The binder covers a surface of helices, loops and a short stretch of strand on a PTS EIIB type-3 domain-containing protein from Erysipelotrichales. It is an antibody Fv, with heavy (HC) and light (LC) variable domains.

Target sequence: MIKAILVCTQGMSTNIMKMKIEEAAKNDQKELDIQAVGLDELDTYLKGTDIVILGPQIKYAEKMIREQLDKVDSQILMMCMEPADFGLMRGTVVYQKMLDCLKQQ

Starting design: VH: QVQLVQSGAEVKKPGASVKVSCKAFGYTSTYSVVHWVRQAPGQGLEWVGWILIASGDTKYAQKFQGRVTMTRDTSISTAYMELSRLRSDDTAVYYCARVPLTFDPELKTVWGQGTMVTVSS VL: DIQMTQSPSSVSASVGDRVTIACRASQDIYFFLNWYQQRPGKAPQLLIYAADNLESGVPSRFSGSGSGTDFTLTINSLQPEDFATYYCQQDVDEELTFGGGTKLEIK

Numbering is sequential along each chain, and residues without an HC or LC label belong to the target. At the start, the HC surrounds Tyr60 and Met64 and extends its CDR3 across Leu39 toward Gln10, while the LC covers Lys59 and the patch from Pro83 to Leu88. Each step mutates the working design, the best one so far. All structures and changes in binding are computed, and none has been checked by experiment.

Computed scoring of HC D57W places it far below the working design. HC Asp57, in CDR2, forms a salt bridge with Lys63, whereas the tryptophan variant cannot be placed reliably on the target. Lost charge or added bulk may be responsible, but there are no new contacts to judge by.

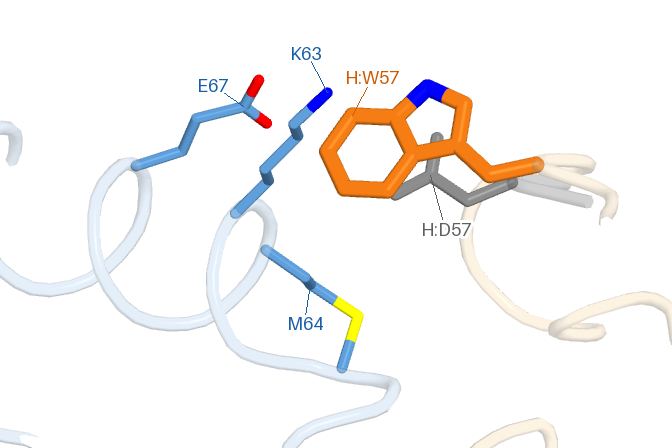
HC D57W, with the old side chain in gray, the new one in orange, and target Lys63, Met64 and Glu67 in blue. The close-ups each come from a single predicted structure, whose polar contacts are dashed; the text goes by what most predictions agree on, which may be fewer bonds.

Computationally, the binder carrying HC L101W binds less favorably than the working design. In CDR3, HC Leu101 rests against Leu39 and shares a backbone hydrogen bond with it. Tryptophan keeps both, adds a backbone bond to Asp40 and reaches Ile58, Tyr60, Ala61 and Met64. However, HC His35 loses its hydrogen bond and packing with Tyr60, which may outweigh the added surface.

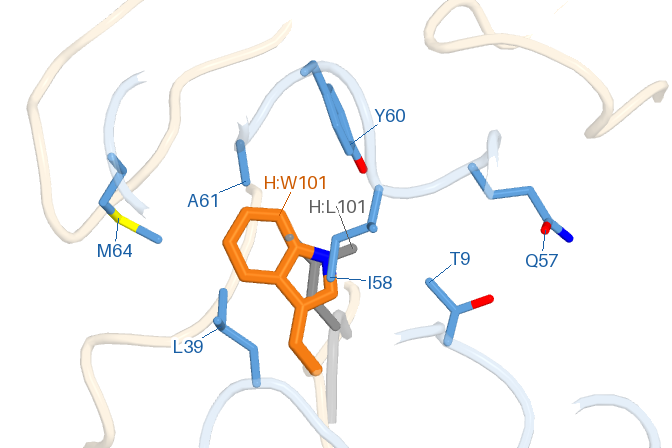
HC L101W with target Leu39, Ile58, Tyr60 and Met64.

With HC L101F, predicted binding gets much worse. Phenylalanine likewise extends beyond Leu39 to Ile58, Tyr60 and Ala61. HC His35 again parts from Tyr60, and HC Ser55 leaves Met64, suggesting that a ring here makes its contacts at its neighbors' expense.

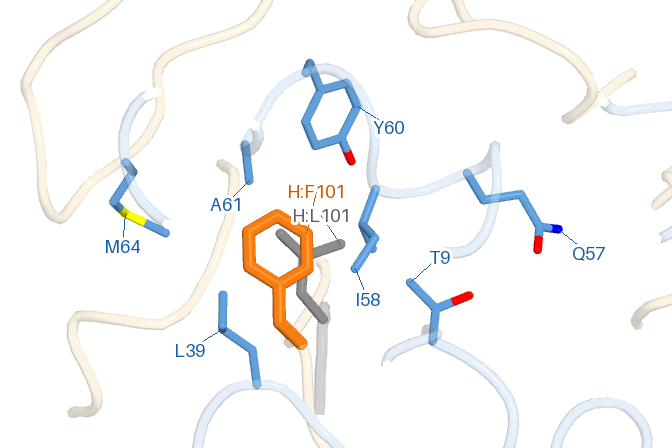
HC L101F with target Leu39, Ile58, Tyr60 and Ala61.

HC V33M is predicted to be strongly unfavorable for binding. The compact HC Val33 of CDR1 lies against Tyr60, and the methionine variant yields no dependable model of the complex. The space beside the ring may be too tight for a longer side chain.

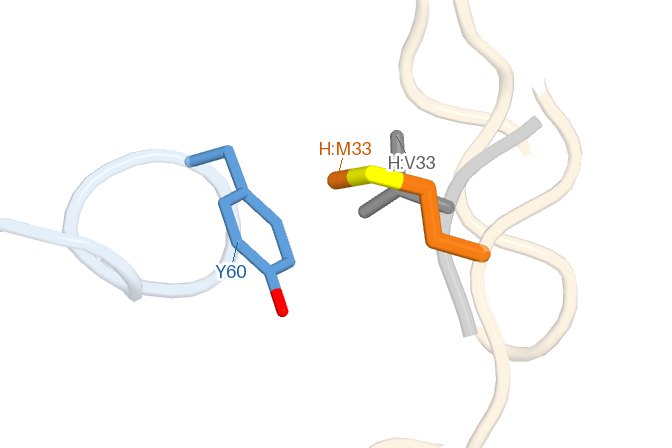
HC V33M beside target Tyr60.

The LC F31N variant is a stronger predicted binder and becomes the working design. LC Phe31, in CDR1, contacts Phe86 and Gly87. Asparagine only grazes Gly87, and LC Phe32 also loses touch with Phe86. These losses do not explain the gain, although a small polar group may sit more easily than a ring beside the exposed backbone of a glycine.

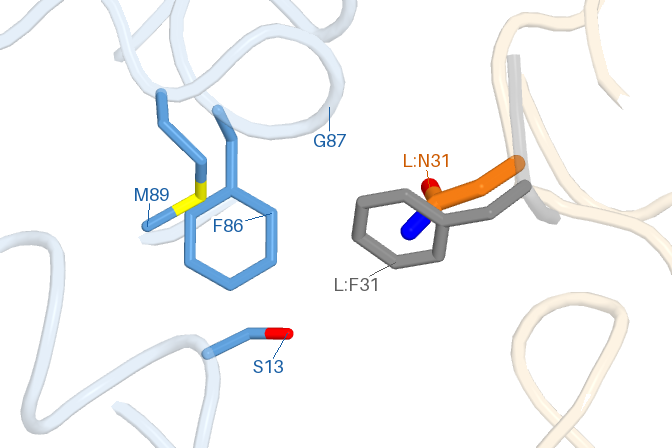
LC F31N with target Ser13, Phe86, Gly87 and Met89.

For LC E94T, the computed outcome is positive, and the mutation is carried forward. Threonine at this CDR3 position lies against Lys59 and Tyr60, as glutamate does. The adjacent LC Asp93 gains a salt bridge with Lys59, LC Phe32 regains Phe86, and HC Pro105 meets Gln10. Removing one carboxylate from an acidic loop plausibly frees its neighbor to pair with the lysine.

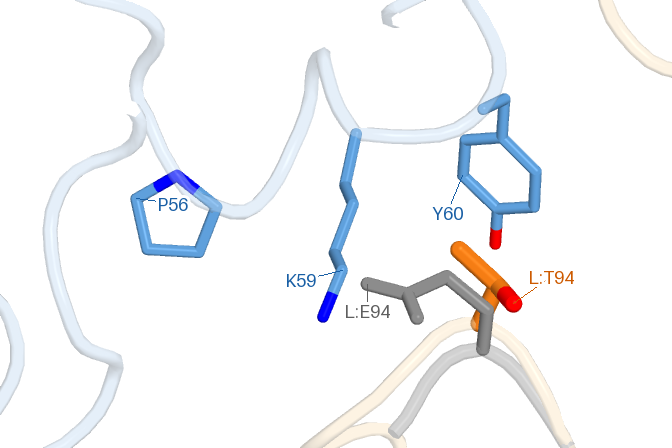
LC E94T with target Pro56, Lys59 and Tyr60.

Modelling places HC W50L far below the working design. Leucine still touches Tyr60, as the CDR2 tryptophan does, but HC His35 loses its hydrogen bond and packing there, and HC Tyr31 leaves Met64. New LC contacts with Gln57 do not compensate. The broad indole probably supports Tyr60 in a way that a smaller side chain cannot.

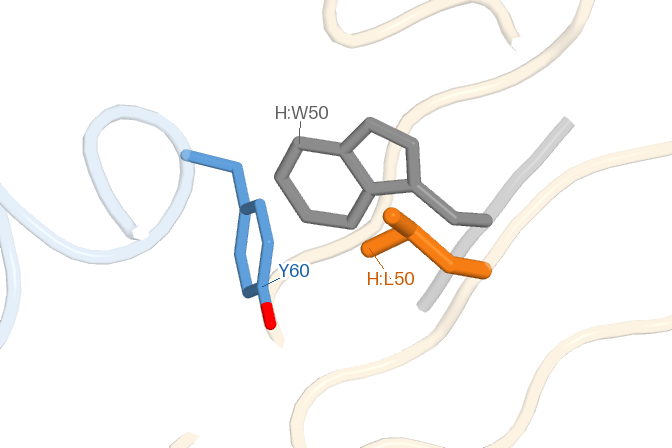
HC W50L beside target Tyr60.

In the calculations, the binder carrying HC F103M binds more favorably than the working design and replaces it. The CDR3 phenylalanine lies across Cys8 to Gln10 and Ala36 to Gly38. Methionine exchanges Cys8 for Thr14 and keeps the rest, while HC Thr102 gains a backbone hydrogen bond with Gln10 and HC Tyr31 loses Met64. A flexible side chain may let the loop settle more closely on this surface.

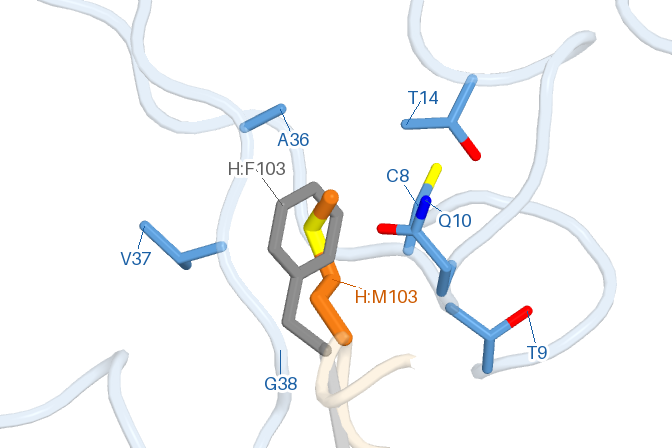
HC F103M with target Cys8 to Gln10, Thr14 and Ala36 to Gly38.

With HC S55V, predicted binding stays about where it was, so serine is retained. Both side chains touch Met64 from CDR2. Valine is more hydrophobic and restores the contact between HC Tyr31 and Met64, but to no evident benefit.

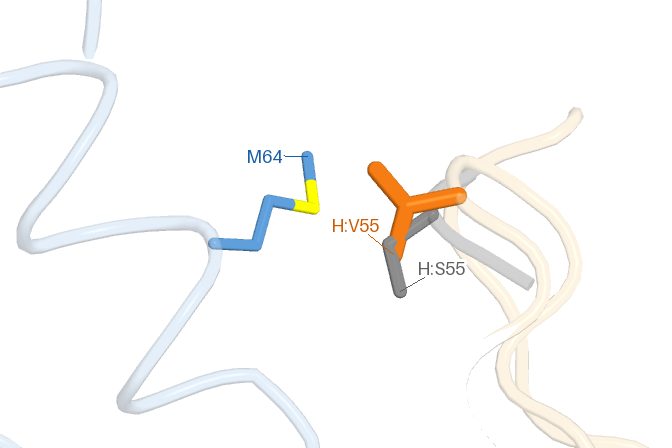
HC S55V beside target Met64.

HC L101F, applied to the current working design, is predicted to be unfavorable. Leucine by now reaches Ile58 and Tyr60 as well as Leu39. Phenylalanine adds Thr9 and a backbone bond to Asp40, but HC Ser55 leaves Met64, and HC Thr102 trades its Gln10 bond and Asp40 packing for a hydrogen bond to Asp40. Once again, the ring seems to disturb the surrounding contacts.

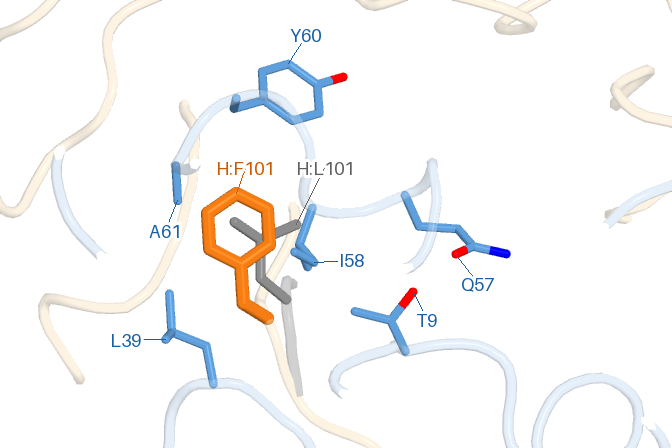
HC L101F with target Thr9, Leu39, Ile58 and Tyr60.

The HC W50F variant is a far weaker predicted binder than the working design. Phenylalanine preserves contact with Tyr60, yet Lys59 loses both its salt bridge with LC Asp93 and its contact with LC Thr94. Together with the leucine result, this suggests that the site needs the full size and shape of tryptophan.

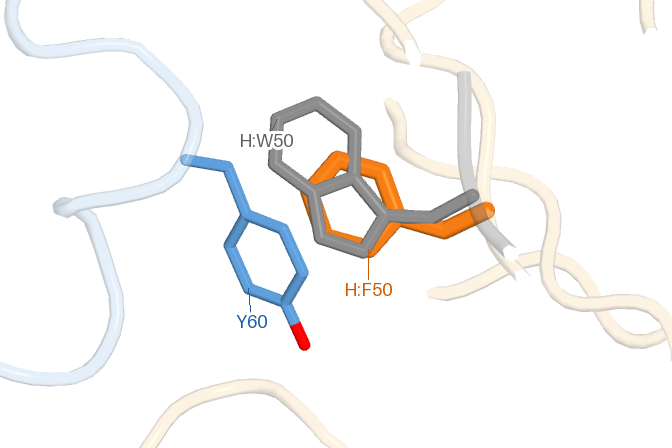
HC W50F beside target Tyr60.

For LC N31D, the computed outcome is essentially flat, and asparagine stays. In the working design it rests against Gly87, which aspartate only brushes. The two are similar in size, and the added charge appears to matter little.

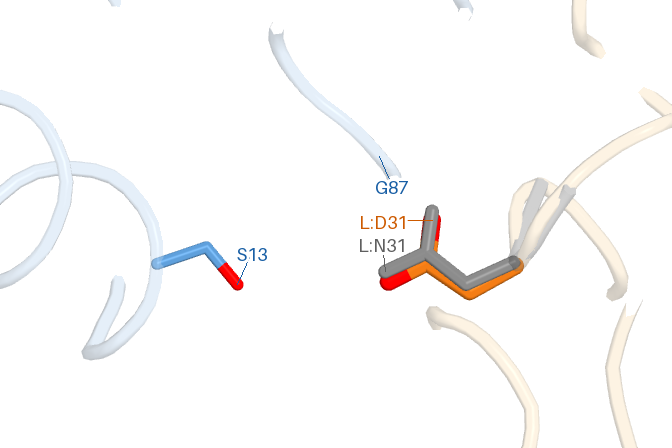
LC N31D with target Ser13 and Gly87.

Computed scoring puts HC D57E about level with the working design, which is kept. HC Asp57 now only skims Lys63 and Met64, and glutamate is similarly distant from Tyr60 and Lys63, while HC Pro105 loses Gln10. Either acid seems acceptable at this loosely engaged position.

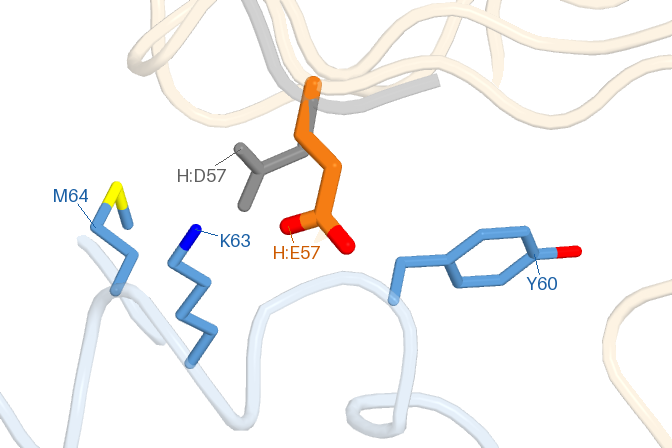
HC D57E with target Tyr60, Lys63 and Met64.

Computationally, the binder carrying HC T58S binds comparably to the working design and is not adopted. Neither residue has a lasting contact with the target, so removing a methyl group would be expected to change little.

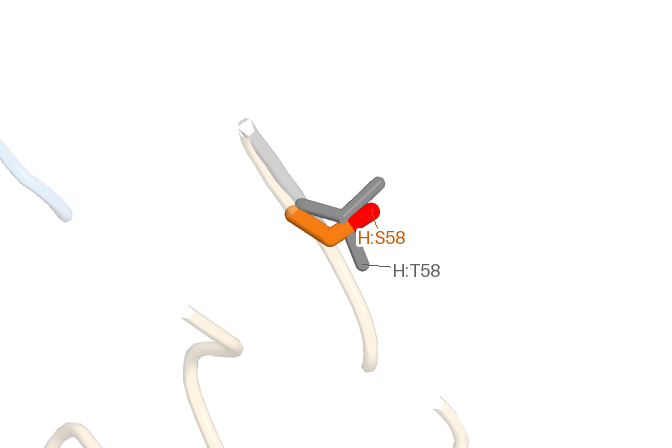
HC T58S, with no target residue near enough to be drawn.

With HC T102I, predicted binding gets much worse. HC Thr102 lies against Asp40 and bonds through its backbone to Gln10, whereas the isoleucine variant has no trustworthy bound arrangement. A larger, wholly nonpolar group may be poorly suited to a place beside a carboxylate, though no modelled contact confirms this.

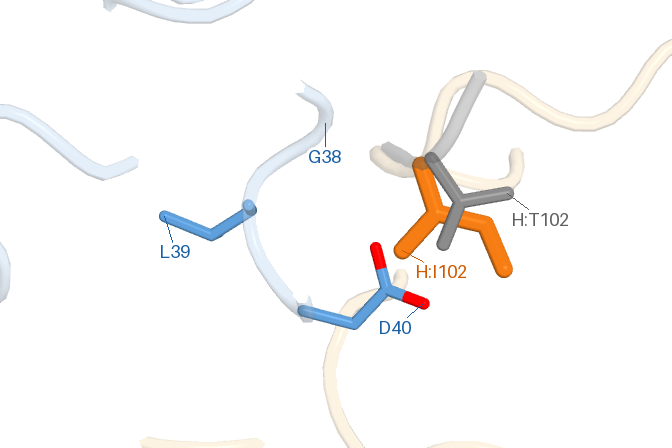
HC T102I with target Gly38, Leu39 and Asp40.

HC L52I is predicted to be strongly unfavorable. The CDR2 leucine contacts Ala61 and Met64, while isoleucine meets Tyr60 instead. HC Leu101 then loses Tyr60, and both HC Thr102 and HC Pro105 lose Gln10. Moving the branch point nearer the backbone apparently alters the fit as far away as CDR3.

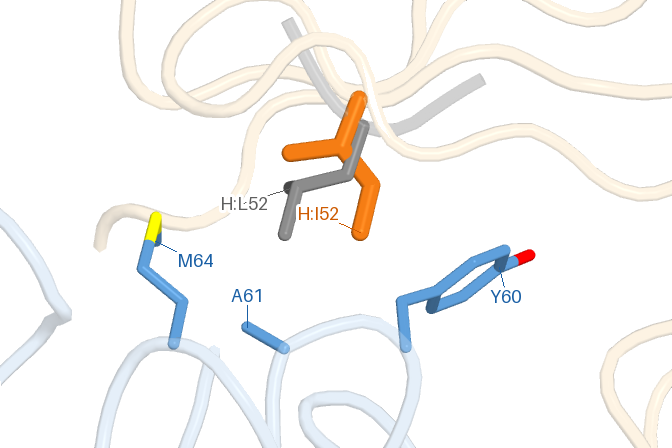
HC L52I with target Tyr60, Ala61 and Met64.

The HC M103Q variant differs little from the working design in predicted binding, and methionine remains. Glutamine keeps Thr9, Gln10, Val37 and Gly38 and adds a hydrogen bond to the Thr9 backbone. It gives up Thr14 and Ala36, and the bond between HC Thr102 and Gln10 disappears, so gain and loss may roughly cancel.

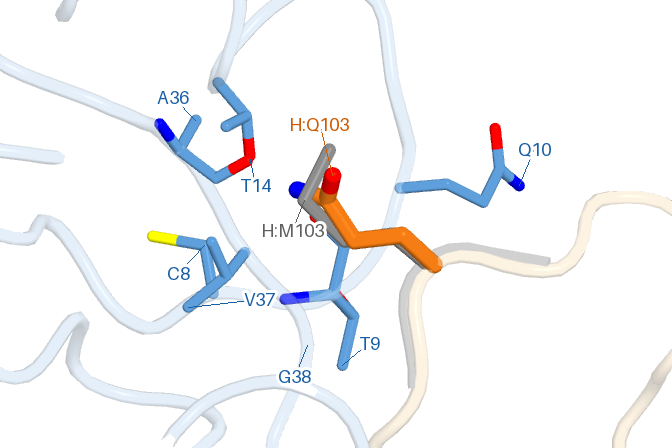
HC M103Q with target Thr9, Gln10, Thr14 and Ala36 to Gly38.

The best design overall carries HC F103M and LC F31N/E94T. It is predicted to bind far better than the starting design, and its interface is modelled with confidence.

Final design: VH: QVQLVQSGAEVKKPGASVKVSCKAFGYTSTYSVVHWVRQAPGQGLEWVGWILIASGDTKYAQKFQGRVTMTRDTSISTAYMELSRLRSDDTAVYYCARVPLTMDPELKTVWGQGTMVTVSS VL: DIQMTQSPSSVSASVGDRVTIACRASQDIYNFLNWYQQRPGKAPQLLIYAADNLESGVPSRFSGSGSGTDFTLTINSLQPEDFATYYCQQDVDTELTFGGGTKLEIK

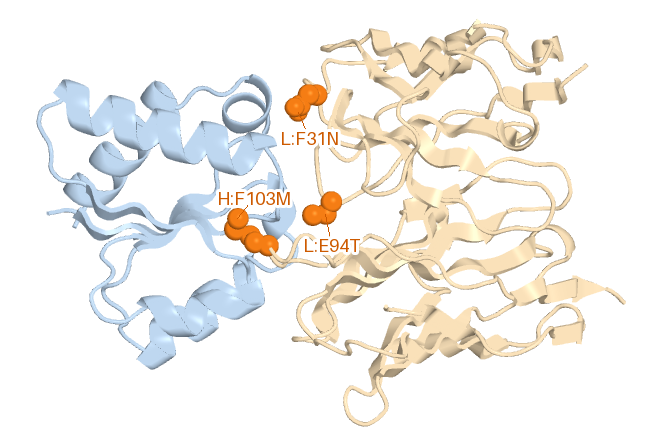
The final complex, with the target in pale blue, the binder in pale orange and the side chains that differ from the start as orange spheres.

The predictions favor a binder that encloses Tyr60 precisely, with a compact valine at HC 33, a hydrogen-bonding histidine at HC 35 and tryptophan at HC 50. Leucine is preferred at HC 52, against Ala61 and Met64, and at HC 101, against Leu39, Ile58 and Tyr60. HC CDR3 also makes backbone bonds to Leu39 and Gln10, and does best with threonine at HC 102 and a flexible methionine or glutamine at HC 103. A small polar residue suits LC 31, beside Gly87, and threonine suits LC 94, where it accompanies a salt bridge from LC Asp93 to Lys59.

The modest changes tried at HC 55, 57 and 58 are tolerated without predicted gain. The models disfavor aromatic rings at HC 101, smaller residues at HC 50, methionine at HC 33, tryptophan at HC 57 and isoleucine at HC 52 or 102. On this surface, they favor side chains that fit with their neighbors over those that simply touch more of the target.